Researcher: How does an antibody grip a surface where acidic and basic side chains lie right beside leucine, proline and exposed backbone? That is the problem posed by this site on a bacterial HicA family toxin, from a type II toxin-antitoxin system.

The target sequence is: MTSADRTLAKMRQNPRDWRIDDLKAVADRLGIDWDHSGTSHCVFRHPGASHLSVPAHRPILPIYIRRFLALVDAVTKGAS

The starting antibody Fv is: VH: QVQLVQSGAEVKKPGASVKVSCKASGYNFLFQDIHWVRQAPGQGLEWMGRIIPFLGSAKYAPRLQDRVTMTRDTSTSTVYMELSSLRSEDTAVYYCARDKHLGPAYWGQGTTVTVSS VL: DVVMTQSPLSLPVTLGQPASISCKSSQSLTDDDGVAYLNWFQQRPGQSPRRLIYWGSKLDSGVPDRFSGSGSGTDFTLKISRVEAEDVGVYYCMQVYTITSTFGQGTRLEIK

Here is the predicted structure of the unmutated complex.
């Protein structure tokens, strides 16, 4: 089990107290493109999945963590 | 500097398999997908598939999905494309390419595979 | 699969003149934010492909600004403002909107 797998498991159990850099690190591992050139939002994209815009300001609300996990599920379940 | 170095040219008979390697350097290998793209002589580019190196899982072009397998070895920063049940139509240059911003941005030098009877 | 159709397939151009290449897709490649999942590539004779444009209009690193991309939905255009001798080659569009990506058939640019 990798660092990204452990992070995802923790996010699924508790979607509180995550930072945008945590999401970026997971995205890098999964080939999910992210763009944070704007100051307030980071946008995550992968082929075949709906894009996700996440407000980068702390705290990241749990609804955005759950949406990020849904994006991850679309990428990984479609890949298996 | 990002580099993708592919294995050398191969000559195969119909019905055989070929496995092409693509060794990555100059970036964290586990980041970003790797595409495989081929080009038959005088023809255009054909997307074959994409592998997620962190997961080792891949998606394939529907035309090839029953004959192509993409794998990786994280200890050597290398991805592989194996094409089975070769036909003369599989004669092509095979490229690997690292994804960036959802597209193959950094390309290997290509590997010529010739399938002849 | 998403079908990508390029035109023209052969494009003779006089040095120093502009060139324009069209790419049409069988379905929209543009998301709700207006971002196009469309790449453009150049392949010079005997070389690996080189990406010129991503996201429909973003110039890739090291690509001269005489290249530009535009379009949305199903219609995309690559333009070269002033063709140079080194621009000879084949140009491809590629969609990355769906899980299975596809290329256009290519446009051969030649100096006449």
């Amino acid at each position: 089990m990798t660092s990204a797998d452990r992070t995802l498991a923790k996010m699924r159990q508790n979607p509180r107290d995550w930072r945008i850099d945590d999401l970026k690190a997971v995205a890098d591992r999964l080939g999910i493109d992210w763009d944070h050139s704007g100051t307030s939002h980071c946008v995550f994209r992968h082929p075949g999945a709906s894009h996700l815009s996440v407000p980068a300001h702390r705290p990241i609300l749990p609804i955005y963590i759950r949406r990020f996990l849904a994006l991850v599920d679309a990428v990984t379940k479609g890949a298996s | 500097q990002v580099q993708l170095v592919q294995s050398g040219a191969e000559v195969k008979k119909p019905g055989a398999s070929v496995k092409v390697s693509c060794k990555a350097s100059g970036y964290n290998f586990l980041f970003q997908d790797i595409h495989w793209v081929r080009q038959a002589p005088g023809q255009g580019l054909e997307w074959m598939g994409r592998i997620i190196p962190f997961l080792g899982s891949a998606k394939y072009a529907p035309r090839l999905q029953d004959r192509v397998t993409m794998t990786r070895d994280t200890s050597t920063s290398t991805v592989y494309m194996e094409l089975s049940s070769l036909r003369s139509e599989d004669t092509a240059v095979y490229y690997c390419a690292r994804d960036k911003h959802l597209g193959p941005a950094y390309w290997g030098q290509g590997t010529t595979v010739t399938v002849s009877s | 699969d998403v079908v990508m159709t390029q035109s023209p397939l052969s494009l003779p151009v006089t040095l120093g003149q502009p060139a324009s290449i069209s790419c049409k897709s069988s379905q929209s490649l543009t998301d709700d934010d207006g971002v196009a999942y469309l790449n453009w590539f150049q392949q010079r004779p005997g070389q690996s492909p080189r990406r010129l444009i991503y996201w429909g209009s973003k110039l890739d690193s090291g690509v001269p600004d005489r290249f530009s991309g535009s379009g949305s939905g199903t219609d995309f255009t690559l333009k070269i403002s002033r063709v140079e001798a080194e621009d000879v080659g084949v140009y491809y569009c590629m969609q990355v909107y769906t899980i299975t990506s596809t290329f256009g058939q290519g446009t051969r640019l030649e100096i006449k």

Modeller: Every structure and binding effect here is predicted, and none is measured. HC and LC mark the antibody's heavy and light chains, each numbered sequentially rather than by an antibody scheme. Each trial alters the template, meaning the best design so far.

At the start, the first LC binding loop, CDR-L1, gathers around target Arg45. CDR-H2 lays hydrophobic side chains against target Leu30, CDR-H1 meets target Asp28 and Arg29, and CDR-H3 reaches from target Asp33 to Pro47.

Researcher: What does HC R50W do in CDR-H2?

Modeller: It is predicted to weaken binding. HC Arg50 rests against target Pro47, whereas the tryptophan variant has no reliable bound structure. Aromatic rings often pair well with proline, but a rigid indole may not fit where a flexible arginine does.

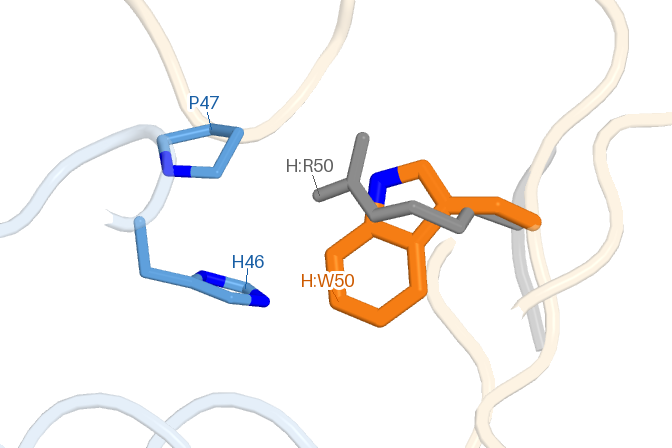
HC R50W is overlaid on the template's pose near target His46 and Pro47, with the old side chain gray, the new one orange and target residues blue. Only one of the repeated predictions is pictured each time, with dashes for its possible hydrogen bonds; the discussion ignores those that don't recur across predictions.

Researcher: And a smaller ring there, HC R50H?

Modeller: This swap is also predicted to weaken binding. The complex is too uncertain to show whether histidine reaches target Pro47. Excess bulk seems an incomplete explanation, so arginine's length or charge may matter.

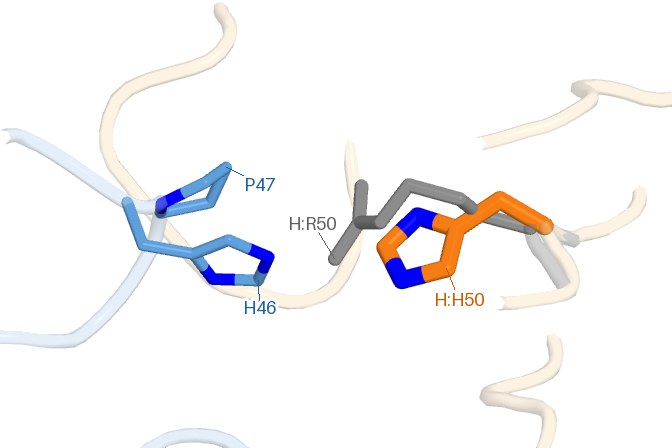
HC R50H is overlaid on the template's pose beside target His46 and Pro47.

Researcher: What about LC I99L in CDR-L3?

Modeller: The prediction is weaker binding. LC Ile99 only grazes target Pro47 and Gly48, and the leucine variant cannot be placed with confidence. Such light contact does not explain why moving a methyl branch matters.

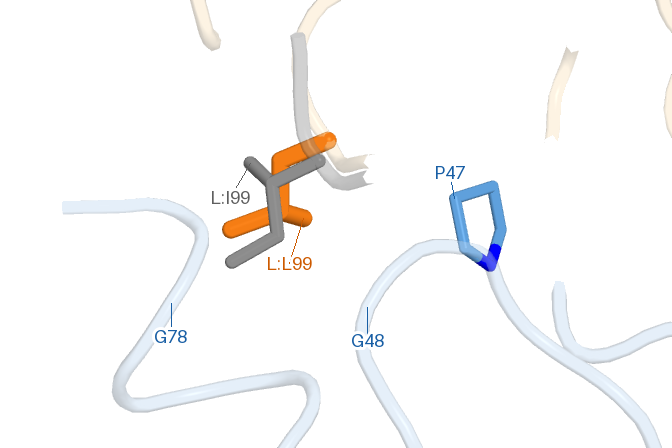
LC I99L is shown with target Pro47, Gly48 and Gly78.

Researcher: How does HC F31Y fare in CDR-H1?

Modeller: Predicted binding is about the same, so the template stays. Both rings lie against target Asp28 and Arg29, and the added hydroxyl finds no hydrogen bond to the target. Elsewhere, HC Lys59 loses contact with target Ala79.

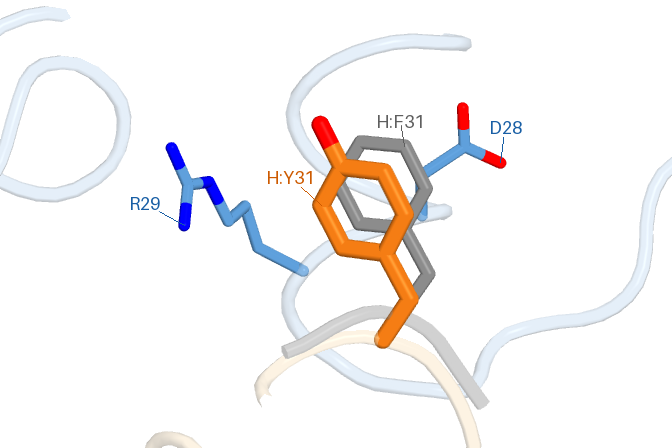
HC F31Y is shown beside target Asp28 and Arg29.

Researcher: What happens with LC V35L in CDR-L1?

Modeller: It is predicted to weaken binding. LC Val35 is among several side chains pressed around target Arg45. Leucine's placement is uncertain, but its extra carbon might crowd that group.

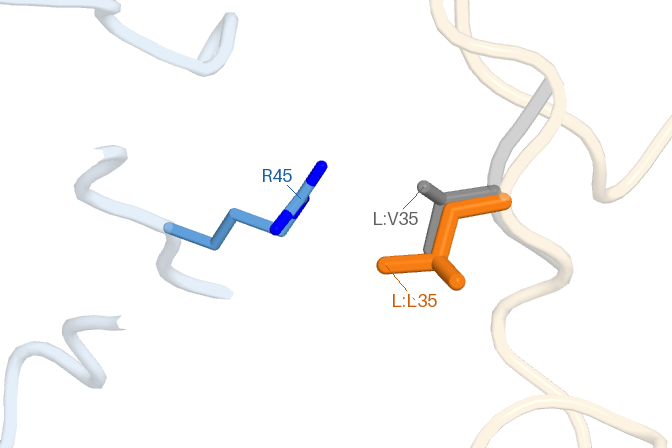
LC V35L is shown with target Arg45.

Researcher: And LC W55D in CDR-L2?

Modeller: Binding is predicted to weaken. LC Trp55 lies against target Arg45, and no dependable arrangement emerges with aspartate. An acid looks like a natural partner for arginine, but LC Asp31 and LC Asp33 already form salt bridges to it. Another may add little while sacrificing a broad aromatic surface.

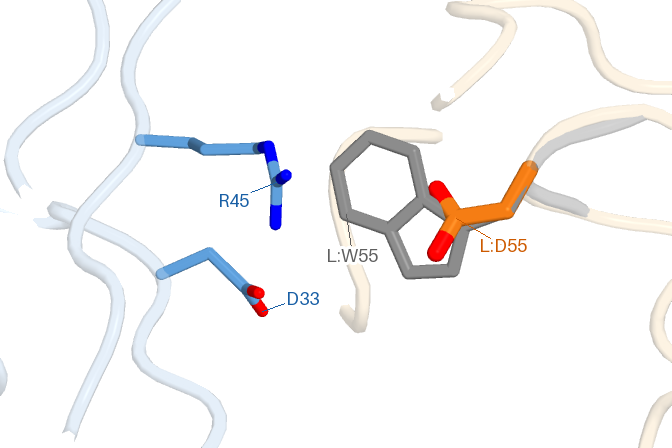
LC W55D is overlaid on the template's pose near target Asp33 and Arg45.

Researcher: What does LC I99S do?

Modeller: Serine, like leucine, is predicted to weaken binding, and the binding geometry is again unclear. Since LC Ile99 hardly meets target Pro47 and Gly48, its branched shape may instead support the antibody's own loop, though the contacts cannot establish that.

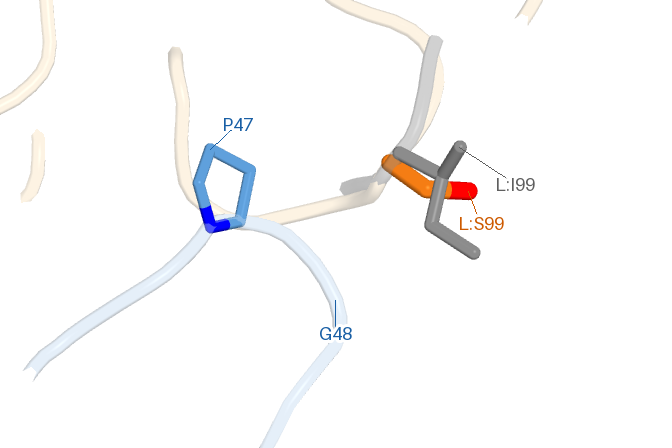
LC I99S is shown near target Pro47 and Gly48.

Researcher: How about HC S57R in CDR-H2?

Modeller: That swap is predicted to weaken binding. HC Ser57 touches Ala79 near the target's C terminus, while the arginine variant lacks a trustworthy fit. A long, charged side chain may be poorly suited to this small nonpolar contact.

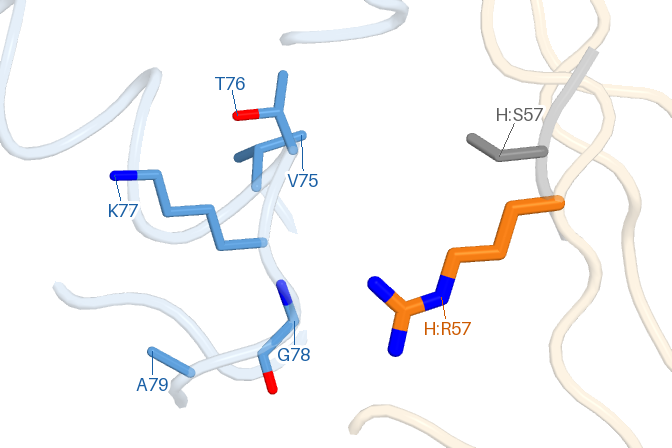
HC S57R is shown with target Val75 through Ala79.

Researcher: And HC L102R in CDR-H3?

Modeller: Weaker binding is predicted. HC Leu102 nestles against target Asp33, Arg45, His46 and Pro47, and where arginine would settle is unresolved. It could in principle pair with that aspartate, but enclosing a positive charge beside target Arg45 probably costs more.

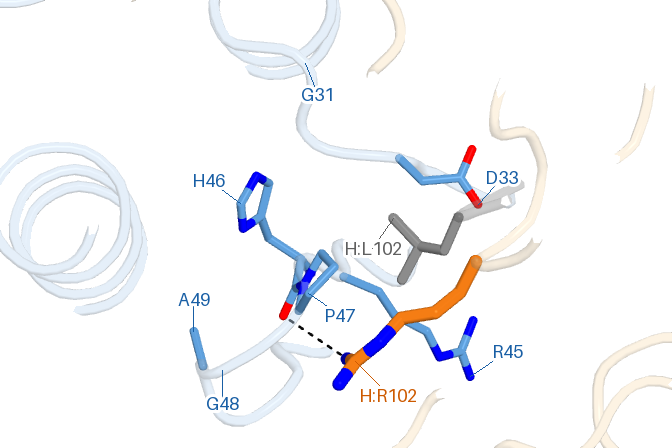
HC L102R is shown among target residues including Asp33, Arg45, His46 and Pro47.

Researcher: What comes of LC V96I in CDR-L3?

Modeller: It leaves predicted binding essentially unchanged. LC Val96 only brushes target Pro47, and isoleucine reaches far enough to sit against it. That added contact brings no evident benefit, so the template keeps valine.

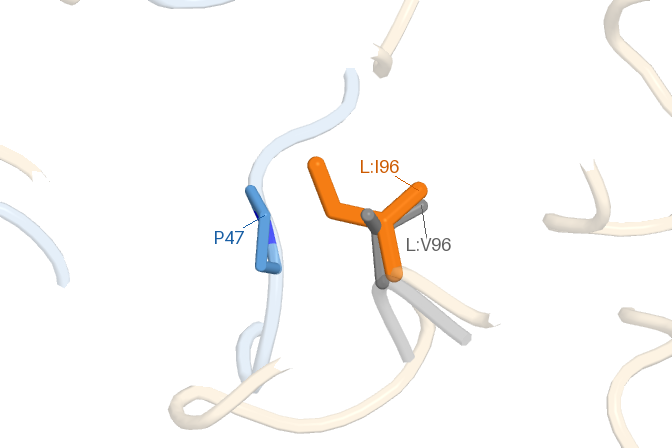
LC V96I is shown beside target Pro47.

Researcher: What about HC Q32S in CDR-H1 together with LC Y97H in CDR-L3?

Modeller: The pair is predicted to weaken binding, leaving the starting design as the template. HC Gln32 skims target Asp28 and Gly31, and LC Tyr97 makes a backbone-to-backbone hydrogen bond with target Gly48. The variant's contacts are too uncertain to read. A new side chain can disturb a backbone bond by reshaping its loop, but neither swap can be blamed individually.

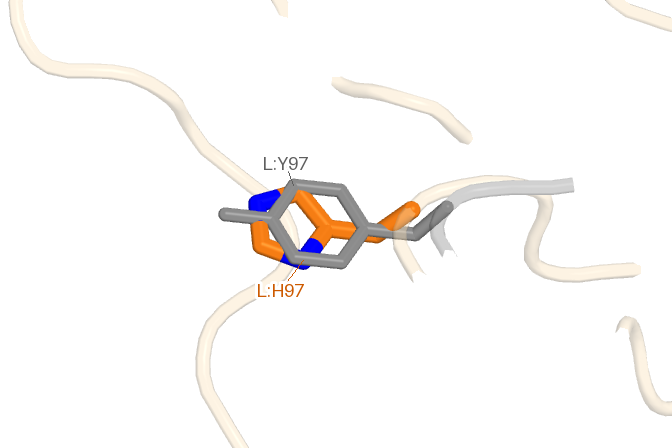
LC Y97H is shown, with no target residue close enough to be drawn.

Researcher: And HC S57L in CDR-H2 together with HC H101K in CDR-H3?

Modeller: This pair is predicted to strengthen binding, and both swaps enter the template. HC Leu57 keeps serine's contact with target Ala79 and also reaches target Thr76. HC His101 hydrogen-bonds to target Asp33 through both backbone and side chain, whereas HC Lys101 only grazes target Asp33 and Trp34. HC Lys59 also loses its contact with target Ala79.

Leucine may supply useful nonpolar surface without the charge that arginine brings to that position, and lysine may feel a longer-range attraction to target Asp33. The trial does not separate their contributions.

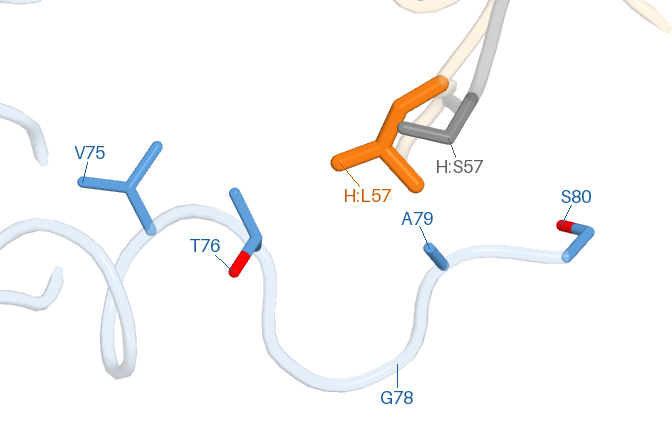
HC S57L is shown with target Val75, Thr76, Gly78, Ala79 and Ser80.

Researcher: What does HC K59E do in CDR-H2?

Modeller: Reversing this charge is predicted to weaken binding, so lysine stays. In the current template, HC Lys59 hydrogen-bonds to the backbone of target Lys77, while glutamate makes no lasting contact. A likely reason is that lysine can donate a hydrogen bond to a backbone carbonyl and a carboxylate cannot.

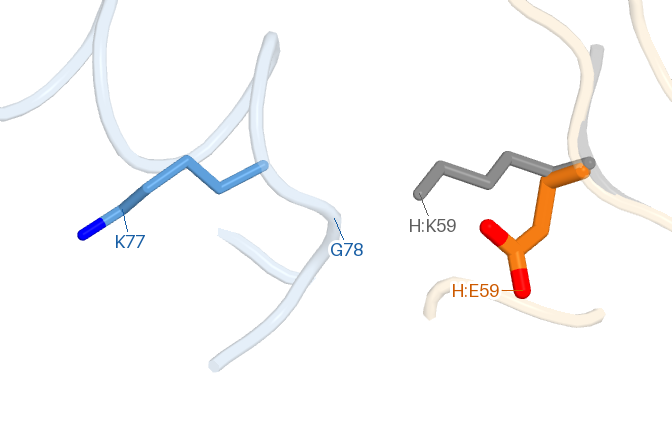
HC K59E is shown near target Lys77 and Gly78.

Researcher: How does HC R50L fare?

Modeller: It is predicted to weaken binding and is not kept. Leucine gives up arginine's contact with target Pro47 and finds no stable replacement, although HC Lys59 gains a hydrogen bond to the backbone of target Val75. With tryptophan, histidine and leucine all falling short, the position seems to favor arginine's combination of reach, flexibility and charge.

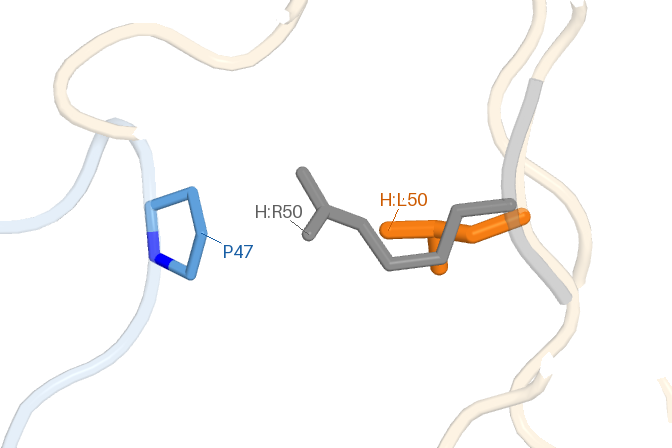
HC R50L is shown with target Pro47.

Researcher: What about HC F31D in CDR-H1?

Modeller: It is predicted to strengthen binding by a large margin, and it joins the template. HC Phe31 by now lies against only target Asp28. Aspartate keeps that contact and adds a salt bridge to target Arg29. Its neighbors engage too: HC Leu30 meets target Arg29, and HC Gln32 gains hydrogen bonding to target Asp28, including a backbone-to-backbone link.

There are apparent costs, since the new acid sits near the like charge of target Asp28, and HC Asp33 loses its hydrogen bond to target His46. The salt bridge and closer loop fit plausibly outweigh them. Tyrosine offers no such charge pairing, which fits its neutral result.

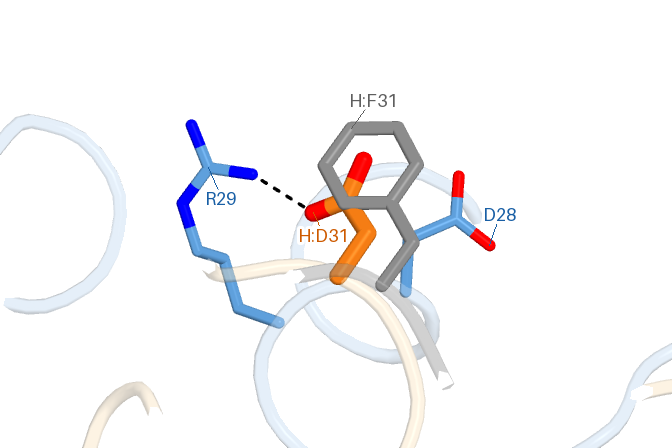
HC F31D is shown beside target Asp28 and Arg29.

Researcher: And HC F54N in CDR-H2?

Modeller: Predicted binding holds roughly level, and the template keeps phenylalanine. HC Phe54 spreads across target Thr2, Ala4, Asp5, Arg29 and Leu30, while asparagine touches only Arg29 of these. The contacts do not explain why losing so much packing matters so little.

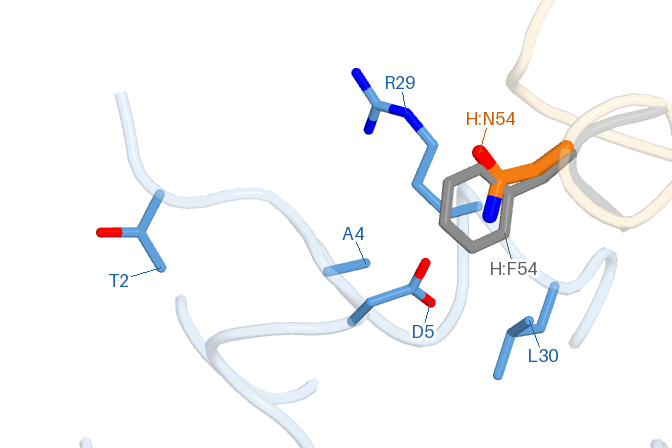
HC F54N is shown with target Thr2, Ala4, Asp5, Arg29 and Leu30.

Researcher: What does HC D33E do in CDR-H1?

Modeller: The swap is predicted to strengthen binding and is carried forward. In the template, HC Asp33 makes only glancing contact with target Leu30, Gly31 and His46. Glutamate hydrogen-bonds to target His46, restoring the link lost with HC F31D. Its extra methylene probably lets the same acidic group span the gap.

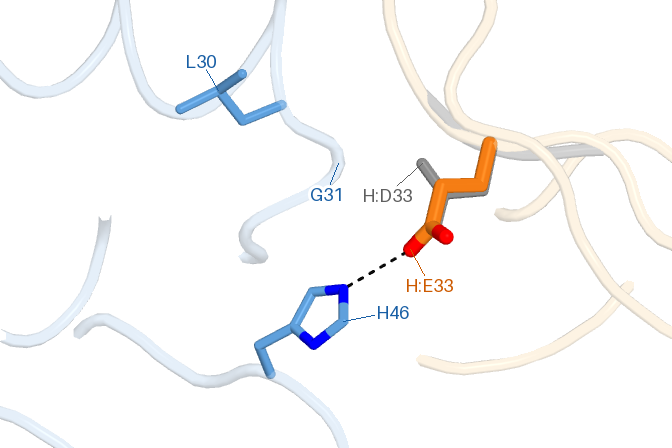
HC D33E is shown near target Leu30, Gly31 and His46.

Researcher: Which design comes out best overall?

Modeller: The one carrying HC F31D, D33E, S57L and H101K, with the LC unchanged. It is predicted to bind far more strongly than the start, and its interface is modelled with confidence.

Its sequence is: VH: QVQLVQSGAEVKKPGASVKVSCKASGYNFLDQEIHWVRQAPGQGLEWMGRIIPFLGLAKYAPRLQDRVTMTRDTSTSTVYMELSSLRSEDTAVYYCARDKKLGPAYWGQGTTVTVSS VL: DVVMTQSPLSLPVTLGQPASISCKSSQSLTDDDGVAYLNWFQQRPGQSPRRLIYWGSKLDSGVPDRFSGSGSGTDFTLKISRVEAEDVGVYYCMQVYTITSTFGQGTRLEIK

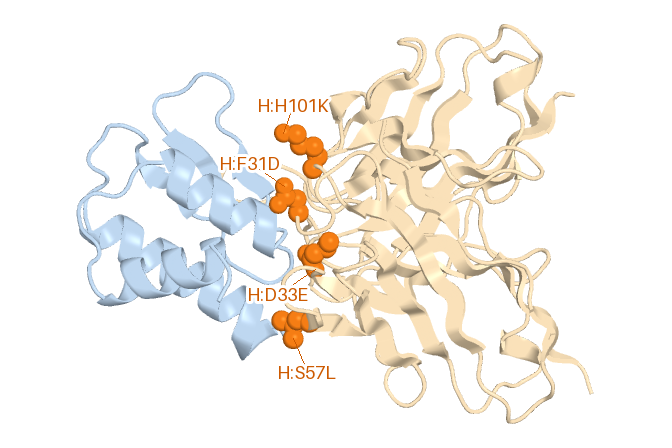
The whole final complex is shown with the target pale blue, the antibody pale orange and the side chains that differ from the start as orange spheres.

Researcher: So what does this target want from a binder?

Modeller: The predictions favor well-placed acids in CDR-H1: HC Asp31 to pair with target Arg29, and the longer HC Glu33 to reach target His46. In CDR-H2 they favor keeping HC Arg50 against target Pro47. Nonpolar HC Ile52, Leu55 and Leu57 cover target Leu30 and Thr76, although HC Leu57 is supported only in combination with HC Lys101. HC Lys59 is preferred over glutamate, even though it has no steady contact in the final model.

Around target Arg45, the favored design combines salt bridges from LC Asp31 and Asp33 with packing from LC Val35, LC Tyr37 and HC Leu102. It also keeps aromatic LC Trp55, which ends up against target Asp35. Backbone hydrogen bonds join HC Gln32 to target Asp28 and LC Tyr97 to target Gly48.

The predictions argue against trading HC Leu102 for arginine or LC Trp55 for aspartate, putting arginine at HC position 57, enlarging LC Val35, or replacing HC Arg50 or LC Ile99. Contact area alone is a poor guide, since adding it at LC position 96 and removing it at HC position 54 both change little. What they favor is charge that reaches a specific partner, with the close packing around target Arg45 left intact.